Interviewer: What is the target?

Designer: A bacterial protein with an AbiEi family antitoxin domain, from a type IV toxin-antitoxin system. The binder is a nanobody, and its site is mostly helices and loops, with a few strand residues.

Interviewer: Here is the target sequence: MHKSSKQQILSKIYGHGMGWAFSATDFLPDFKRYEIDESLSSLAKAGKIRRCMRGIYDYPMFSSILNKIVAPDVDNVAQALARKFRWHILPHGDTALNCLGLSTQVPGTYLYLSSGPNREYDLAGRMLQFQSTKQREAIFKYPESALAIQALRALGEKRITPEILTRLQRCFTSSQWQKIQKDTTAVTGWIYEYIRQLAIPESPHE

And the starting nanobody: QVQLQESGGGLVQPGGSLRLSCAASGTSISLLILGWYRQAPGKERELVASIFRLGIAMYAESVEGRFTISRDNVKNTLYLQMNSLKPEDTAMYYCRDKLSQSWGQGTQVTVSS

A model of the two together, with the target as the first chain:
Amino acid sequence: MHKSSKQQILSKIYGHGMGWAFSATDFLPDFKRYEIDESLSSLAKAGKIRRCMRGIYDYPMFSSILNKIVAPDVDNVAQALARKFRWHILPHGDTALNCLGLSTQVPGTYLYLSSGPNREYDLAGRMLQFQSTKQREAIFKYPESALAIQALRALGEKRITPEILTRLQRCFTSSQWQKIQKDTTAVTGWIYEYIRQLAIPESPHE
Amino acid sequence: QVQLQESGGGLVQPGGSLRLSCAASGTSISLLILGWYRQAPGKERELVASIFRLGIAMYAESVEGRFTISRDNVKNTLYLQMNSLKPEDTAMYYCRDKLSQSWGQGTQVTVSS
Repeated sequence: MHKSSKQQILSKIYGHGMGWAFSATDFLPDFKRYEIDESLSSLAKAGKIRRCMRGIYDYPMFSSILNKIVAPDVDNVAQALARKFRWHILPHGDTALNCLGLSTQVPGTYLYLSSGPNREYDLAGRMLQFQSTKQREAIFKYPESALAIQALRALGEKRITPEILTRLQRCFTSSQWQKIQKDTTAVTGWIYEYIRQLAIPESPHE
Repeated sequence: QVQLQESGGGLVQPGGSLRLSCAASGTSISLLILGWYRQAPGKERELVASIFRLGIAMYAESVEGRFTISRDNVKNTLYLQMNSLKPEDTAMYYCRDKLSQSWGQGTQVTVSS
């Protein structure tokens, strides 16, 4: 049996799994834009996918613990927006800490640095913010460097404890920390001092 | 306490594909910082791919473009999709939770003609 464009699109959505967020752009160039738009509208009306905001959908996740469909995953929506608009995004502030497991609190506002313009979105009562920056991740060779710097900046010089530093060190291998150190020589002095510390090998079998 | 168990390894020809799975128990996989590591005979374990709590993925240069790390929070399972496999990808593959430093038992991948 020959699958329709709608069934092929649904199969791709199922293949990504529950919680995946997307826009029409995630199905180009395999399908014509009008086919995608009609299919996503039809699937949303049928309750197969959920409209999260204008032009953004998800495949809703069911929590067996809560026995209900959960709210859209904020990071998945942020990544879908980034793909749609071709932004490079990086977690910032408390969002960066959450990303690295350095904070257990769910942020009230999810903040990303972005190569795009300043934007704000309301996602089911949670604020998703993109803060434009002229200096993109391209000033660092490694994405690990950018993330490590965002985490240290969010913690601040006076709030770093030995326990937090140990957890941050575990996020990357010793080899990665050495690359980060070489990549970050021009950052603010107190941040670089912590990076130097993190790059000192404690065990060769990490 | 996190427990991890890998599966999906096997024997495959060069250019072939495999998908490895790592089932997590004891906590939600969405709270973990996970990585796939591999160890070839006589070599040290090396990081292949990482996925952070926000879904950001990072890859070793040797596998970038060929391997994809992902997770399914409903099934509480981490995946490694391995395409365009080469003999040098032959190794025991392990998943690891970086924060707890817990390891899985490993699954063997063998790429040979």

How should I read your answers?

Designer: Every structure and outcome is a computed prediction, untested by experiment. Numbering runs sequentially along each chain, without an antibody scheme. Each round modifies the parent, the best design so far.

Interviewer: Give a verdict on Arg53→Met: tighter, looser or the same binding?

Designer: Looser, by prediction. Arg53, in the binder's CDR2, lies against target Asn98, Cys99 and Gly101, pairs backbones with Cys99, and hydrogen-bonds to the backbone of Ser103. Methionine lacks arginine's side-chain donors, which may be why the variant finds no reliable binding position.

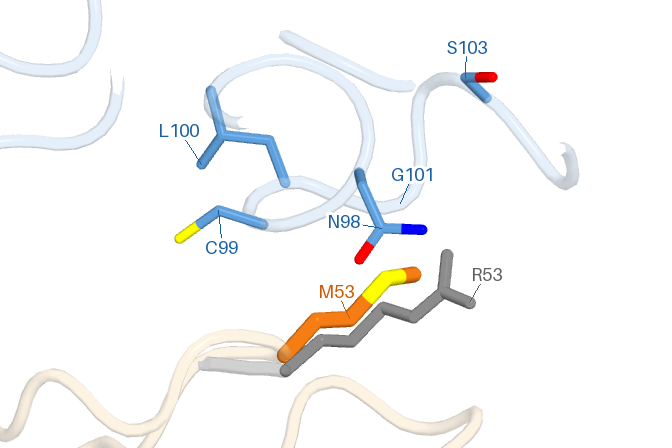
Arg53→Met overlaid on the parent's pose near target Asn98, Cys99 and Ser103, with the old side chain gray, the new orange and the target blue. Throughout, dashed lines are the polar contacts of just the one model drawn; the text counts only contacts that most of the models share.

Interviewer: Would Arg53→Glu/Gly55→Leu help or hurt?

Designer: Hurt, the prediction says. Glutamate reverses the charge at 53, while leucine adds bulk where CDR2's Gly55 only grazes target Asp75. The placement becomes uncertain, and either replacement could be responsible.

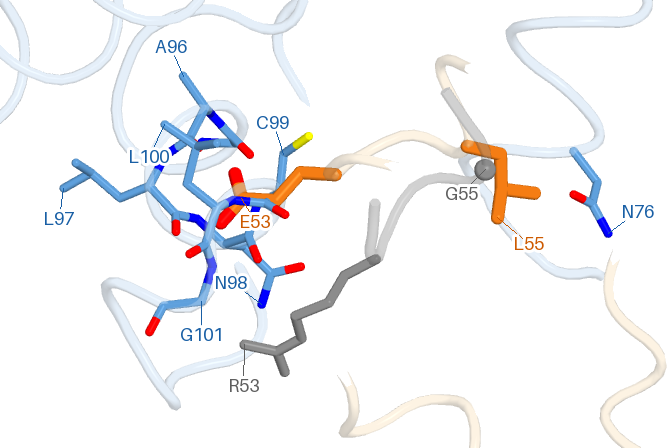
Arg53→Glu/Gly55→Leu overlaid on the parent's pose near target Thr95, Asn98 and Cys99.

Interviewer: Would Gly55→Val/Leu99→Arg bind better or worse than the parent?

Designer: Worse, as modelled, with no dependable new contacts. Valine may restrict a backbone shape that glycine allows. In CDR3, Leu99 makes a backbone hydrogen bond to target Arg170, so arginine there might meet charge repulsion. I can't separate the two effects.

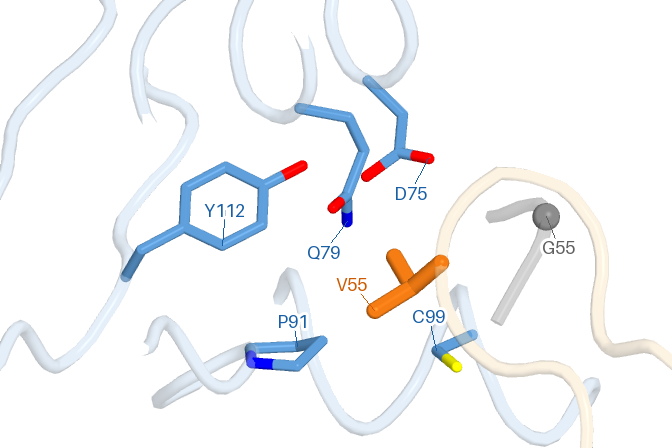
Gly55→Val overlaid on the parent's pose near target Asp75, Pro91 and Cys99.

Interviewer: Is binding lost with Phe52→Asn/Gln101→Gly?

Designer: Yes, predicted binding declines. CDR2's Phe52 fills a hydrophobic patch of target Cys99, Leu100 and Phe172, and CDR3's Gln101 rests on target Arg170. Both replacements remove packing surface, which plausibly explains why the complex no longer takes a clear shape.

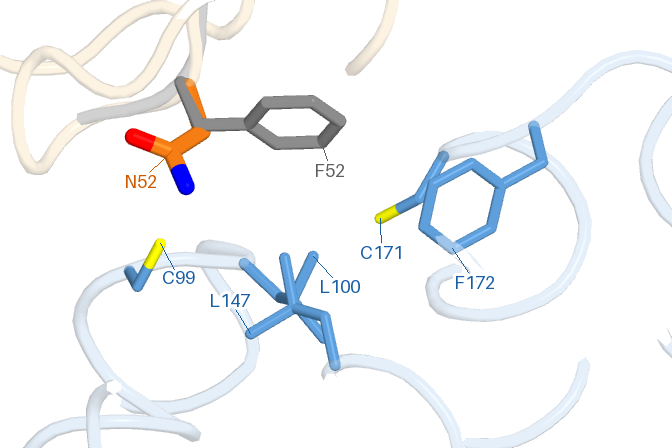
Phe52→Asn overlaid on the parent's pose near target Cys99, Leu100 and Phe172.

Interviewer: Would a Leu99→Gln variant lose its grip?

Designer: No, its predicted grip tightens. Glutamine keeps the backbone hydrogen bond to target Arg170, and now also lies against target Arg167 and hydrogen-bonds to its backbone. A neutral polar side chain seems to suit this arginine-rich surface better than leucine. This becomes the parent.

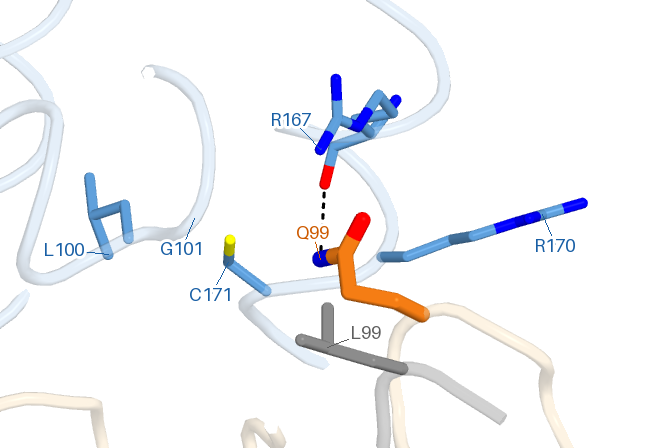
Leu99→Gln with target Arg167, Arg170 and Cys171.

Interviewer: What is the expected outcome of Ile56→Glu/Gln101→Tyr?

Designer: Probably much weaker binding, with no settled arrangement. CDR2's Ile56 touches target Asp75, Pro91 and Cys99, so glutamate would bring a negative charge onto nonpolar surface beside another acid. Tyrosine may also disrupt the hydrogen bond that Gln101 makes to target Arg170 in this parent.

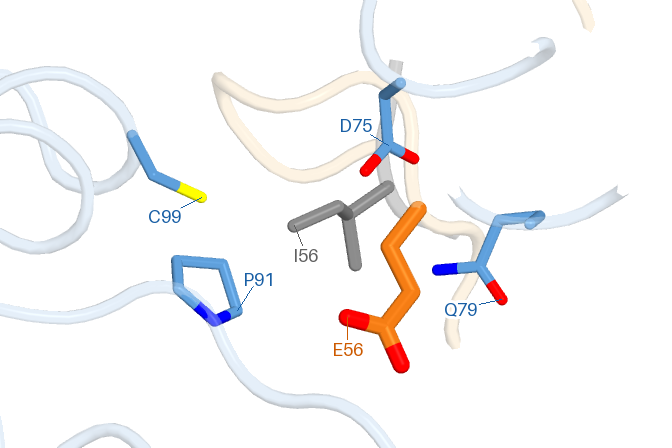
Ile56→Glu overlaid on the parent's pose near target Asp75, Pro91 and Cys99.

Interviewer: And your verdict on Lys98→Gly?

Designer: Far looser in the prediction. Lys98, in CDR3, leans on target Cys171 and hydrogen-bonds to its backbone. Glycine removes the side chain and makes the loop more flexible. No convincing complex remains, suggesting that the lysine is an anchor.

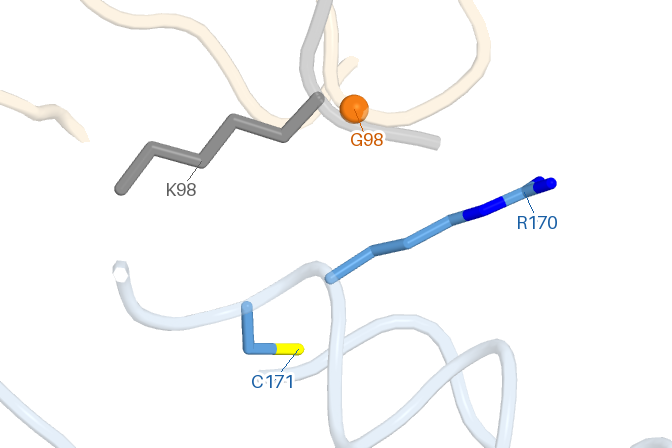
Lys98→Gly overlaid on the parent's pose near target Arg170 and Cys171.

Interviewer: Does Ile33→Trp/Gly55→His help or hurt the interaction?

Designer: It is predicted to hurt badly. CDR1's Ile33 sits against target Leu100, while Gly55 only brushes target Asp75. Both replacements introduce large rings, so crowding at either position could explain why the nanobody can't be placed reliably.

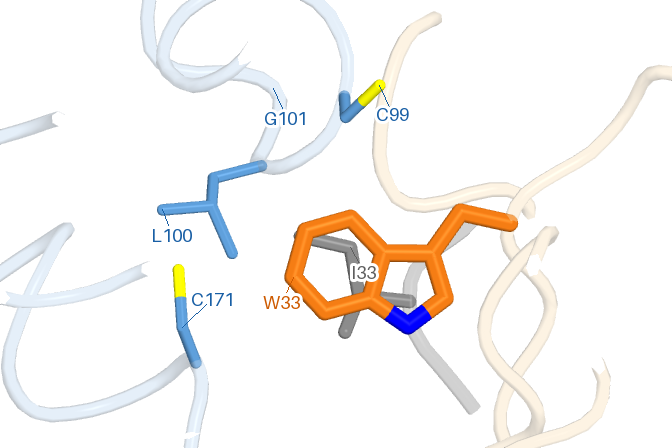
Ile33→Trp with target Cys99, Leu100 and Cys171.

Interviewer: Is Arg53→His/Lys98→Tyr better or worse than the parent?

Designer: Much worse, by computation, and its position is unresolved. Rings replace the long, flexible, positive side chains that reach target Cys99 and Cys171. Each position has already suffered from a single replacement, so both may contribute.

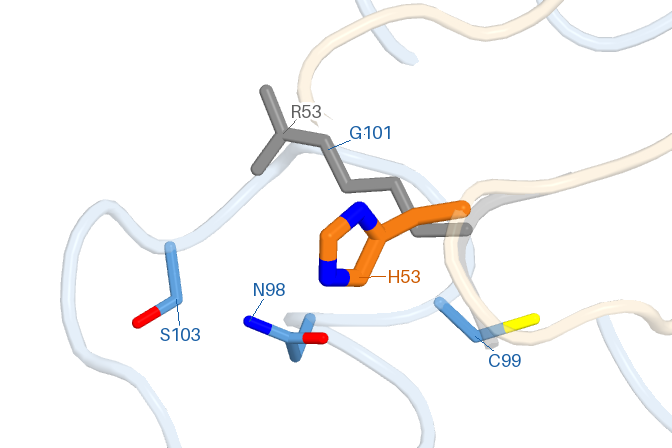
Arg53→His overlaid on the parent's pose near target Asn98, Cys99 and Gly101.

Interviewer: Does Met58→Leu cost binding?

Designer: Yes, predicted binding falls sharply. Met58, in CDR2, lies across target Pro143, Glu144 and Leu147. Leucine is also hydrophobic, yet gives no trustworthy pose here. The contacts don't explain so large a loss.

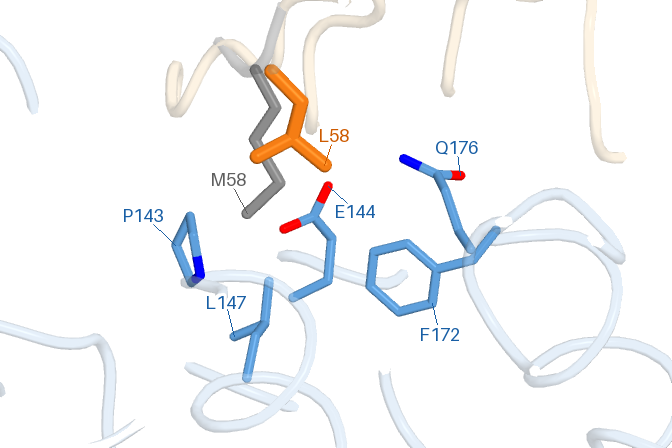
Met58→Leu overlaid on the parent's pose near target Pro143, Glu144 and Leu147.

Interviewer: Would Ile33→Arg/Leu54→Ile loosen the grip?

Designer: Yes, greatly, in the prediction. Arginine brings charge to the hydrophobic contact with target Leu100. Isoleucine moves the branch of a CDR2 side chain that fits against target Cys99 and Tyr110. Either might account for the failure to dock clearly.

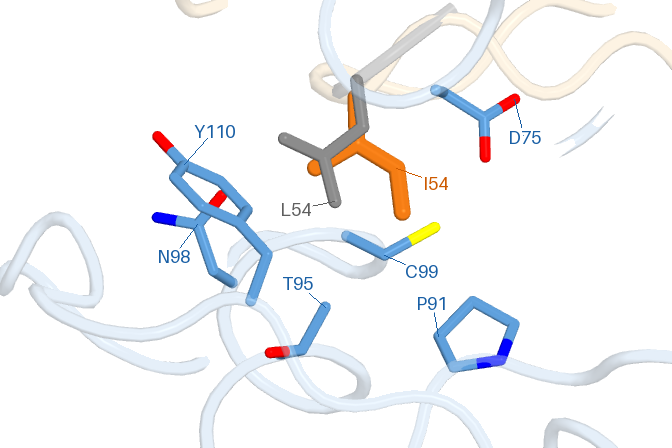
Leu54→Ile overlaid on the parent's pose near target Asp75, Cys99 and Tyr110.

Interviewer: What do you expect from Ile56→Ser?

Designer: Probably greatly diminished binding, with the placement again in doubt. Small, polar serine can't cover target Pro91 and Cys99 as isoleucine does. This lone replacement suggests that binder position 56 needs hydrophobic bulk.

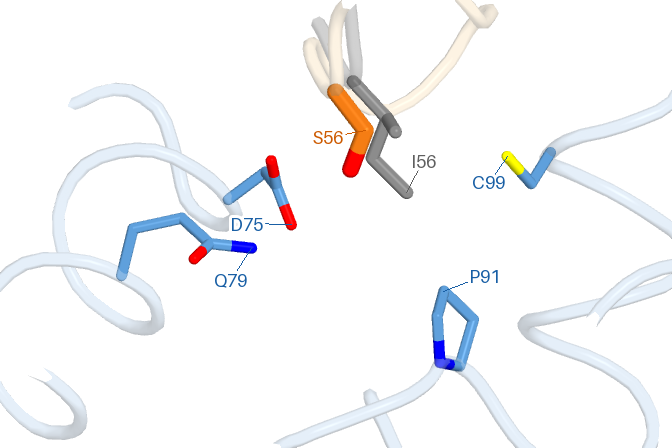
Ile56→Ser overlaid on the parent's pose near target Asp75, Pro91 and Cys99.

Interviewer: Tighter, looser or the same with Ala57→Thr/Met58→Leu?

Designer: Tighter, as modelled, so both carry forward. Leu58 keeps target Pro143 and Glu144 but loses Leu147. Neither alanine nor threonine at 57 touches the target consistently. Because Met58→Leu alone fares so poorly in the same parent, Thr57 makes the difference, perhaps by shaping CDR2. The contacts don't show how.

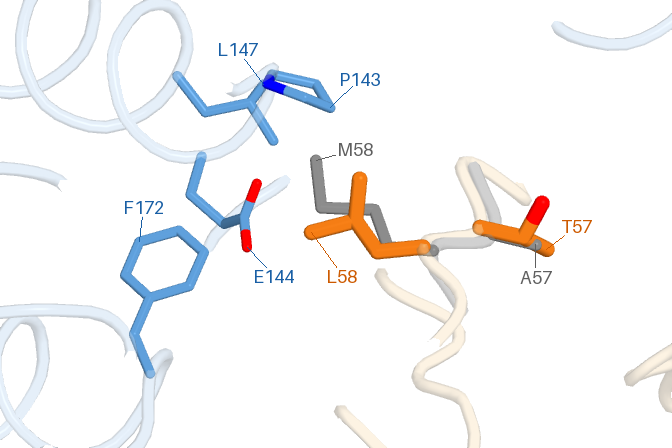
Ala57→Thr/Met58→Leu with target Pro143, Glu144 and Leu147.

Interviewer: Would Ser30→Asp/Leu58→Ile help or hurt?

Designer: Help, according to the prediction, and this is the new parent. CDR1 position 30 has no lasting target contact before or after. Ile58 retains only target Glu144, while binder Ile56 gains target Leu147. That repacking might be the benefit, but neither replacement can take sole credit.

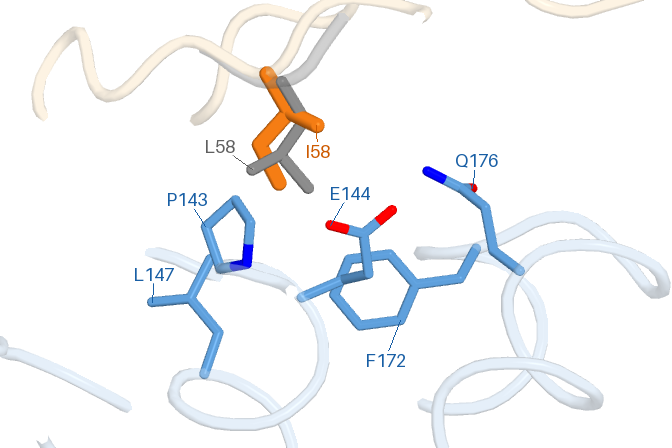
Leu58→Ile with target Pro143, Glu144 and Leu147.

Interviewer: Would Ile33→Val bind better or worse?

Designer: Neither; predicted binding is about the same. Valine is one carbon smaller and still meets target Leu100, so a compact, branched hydrophobic residue appears sufficient. The parent keeps Ile33.

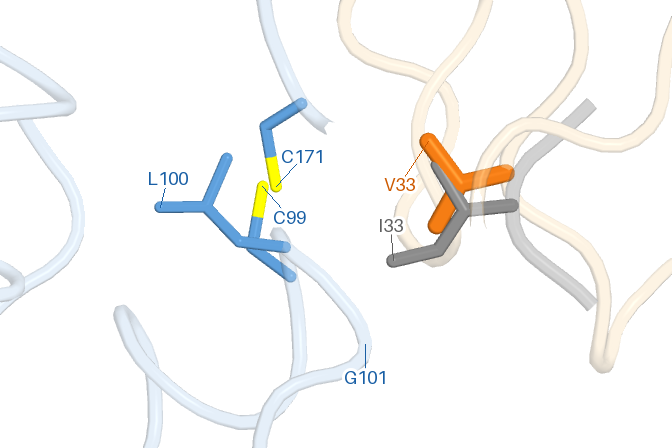
Ile33→Val with target Cys99, Leu100 and Cys171.

Interviewer: Is binding lost with Arg53→Ser/Ile58→Leu?

Designer: Yes, it is predicted to drop steeply, leaving no clear pose. Serine is probably too short to reproduce Arg53's packing on target Cys99 and its hydrogen bond to Ser103. Leucine reverses the last change at 58, beside target Glu144. Since an earlier parent accommodates Leu58, I suspect the serine more, though it isn't isolated.

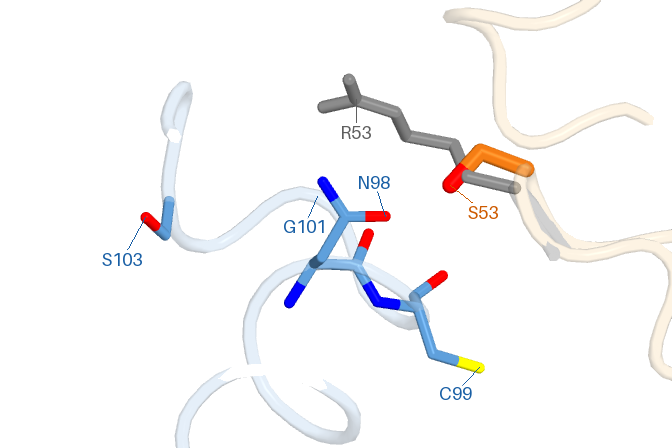
Arg53→Ser overlaid on the parent's pose near target Asn98, Cys99 and Ser103.

Interviewer: Which design is best overall?

Designer: The one carrying Ser30→Asp/Ala57→Thr/Met58→Ile/Leu99→Gln. It is predicted to bind far better than the start, with moderate confidence in its interface.

Its sequence is: QVQLQESGGGLVQPGGSLRLSCAASGTSIDLLILGWYRQAPGKERELVASIFRLGITIYAESVEGRFTISRDNVKNTLYLQMNSLKPEDTAMYYCRDKQSQSWGQGTQVTVSS

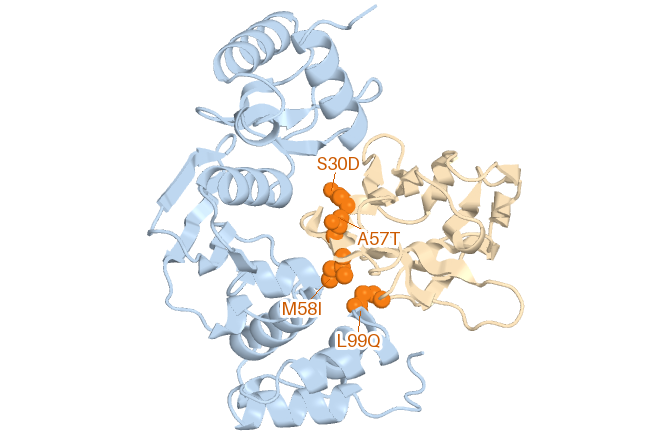
The final complex, with the target pale blue, the binder pale orange and side chains that differ from the start as orange spheres.

Interviewer: What does this target want from a binder?

Designer: The predictions favor hydrophobic cover over target Pro91, Cys99, Leu100 and Phe172, supplied by binder Phe52, Leu54, Ile56 and isoleucine or valine at 33. They favor long hydrogen-bond donors reaching the target's backbone: Arg53 to Ser103, Lys98 to Cys171 and Gln99 to Arg167, with Gln101 against target Arg170. Near target Glu144, binder position 58 takes a hydrophobic residue whose success depends on context, including Thr57.

They argue against replacing Arg53 or Lys98, or making 56 small and polar. Enlarging Gly55, making 52 polar, and putting bulk or charge at 33 also look unfavorable, though that evidence comes only from paired replacements.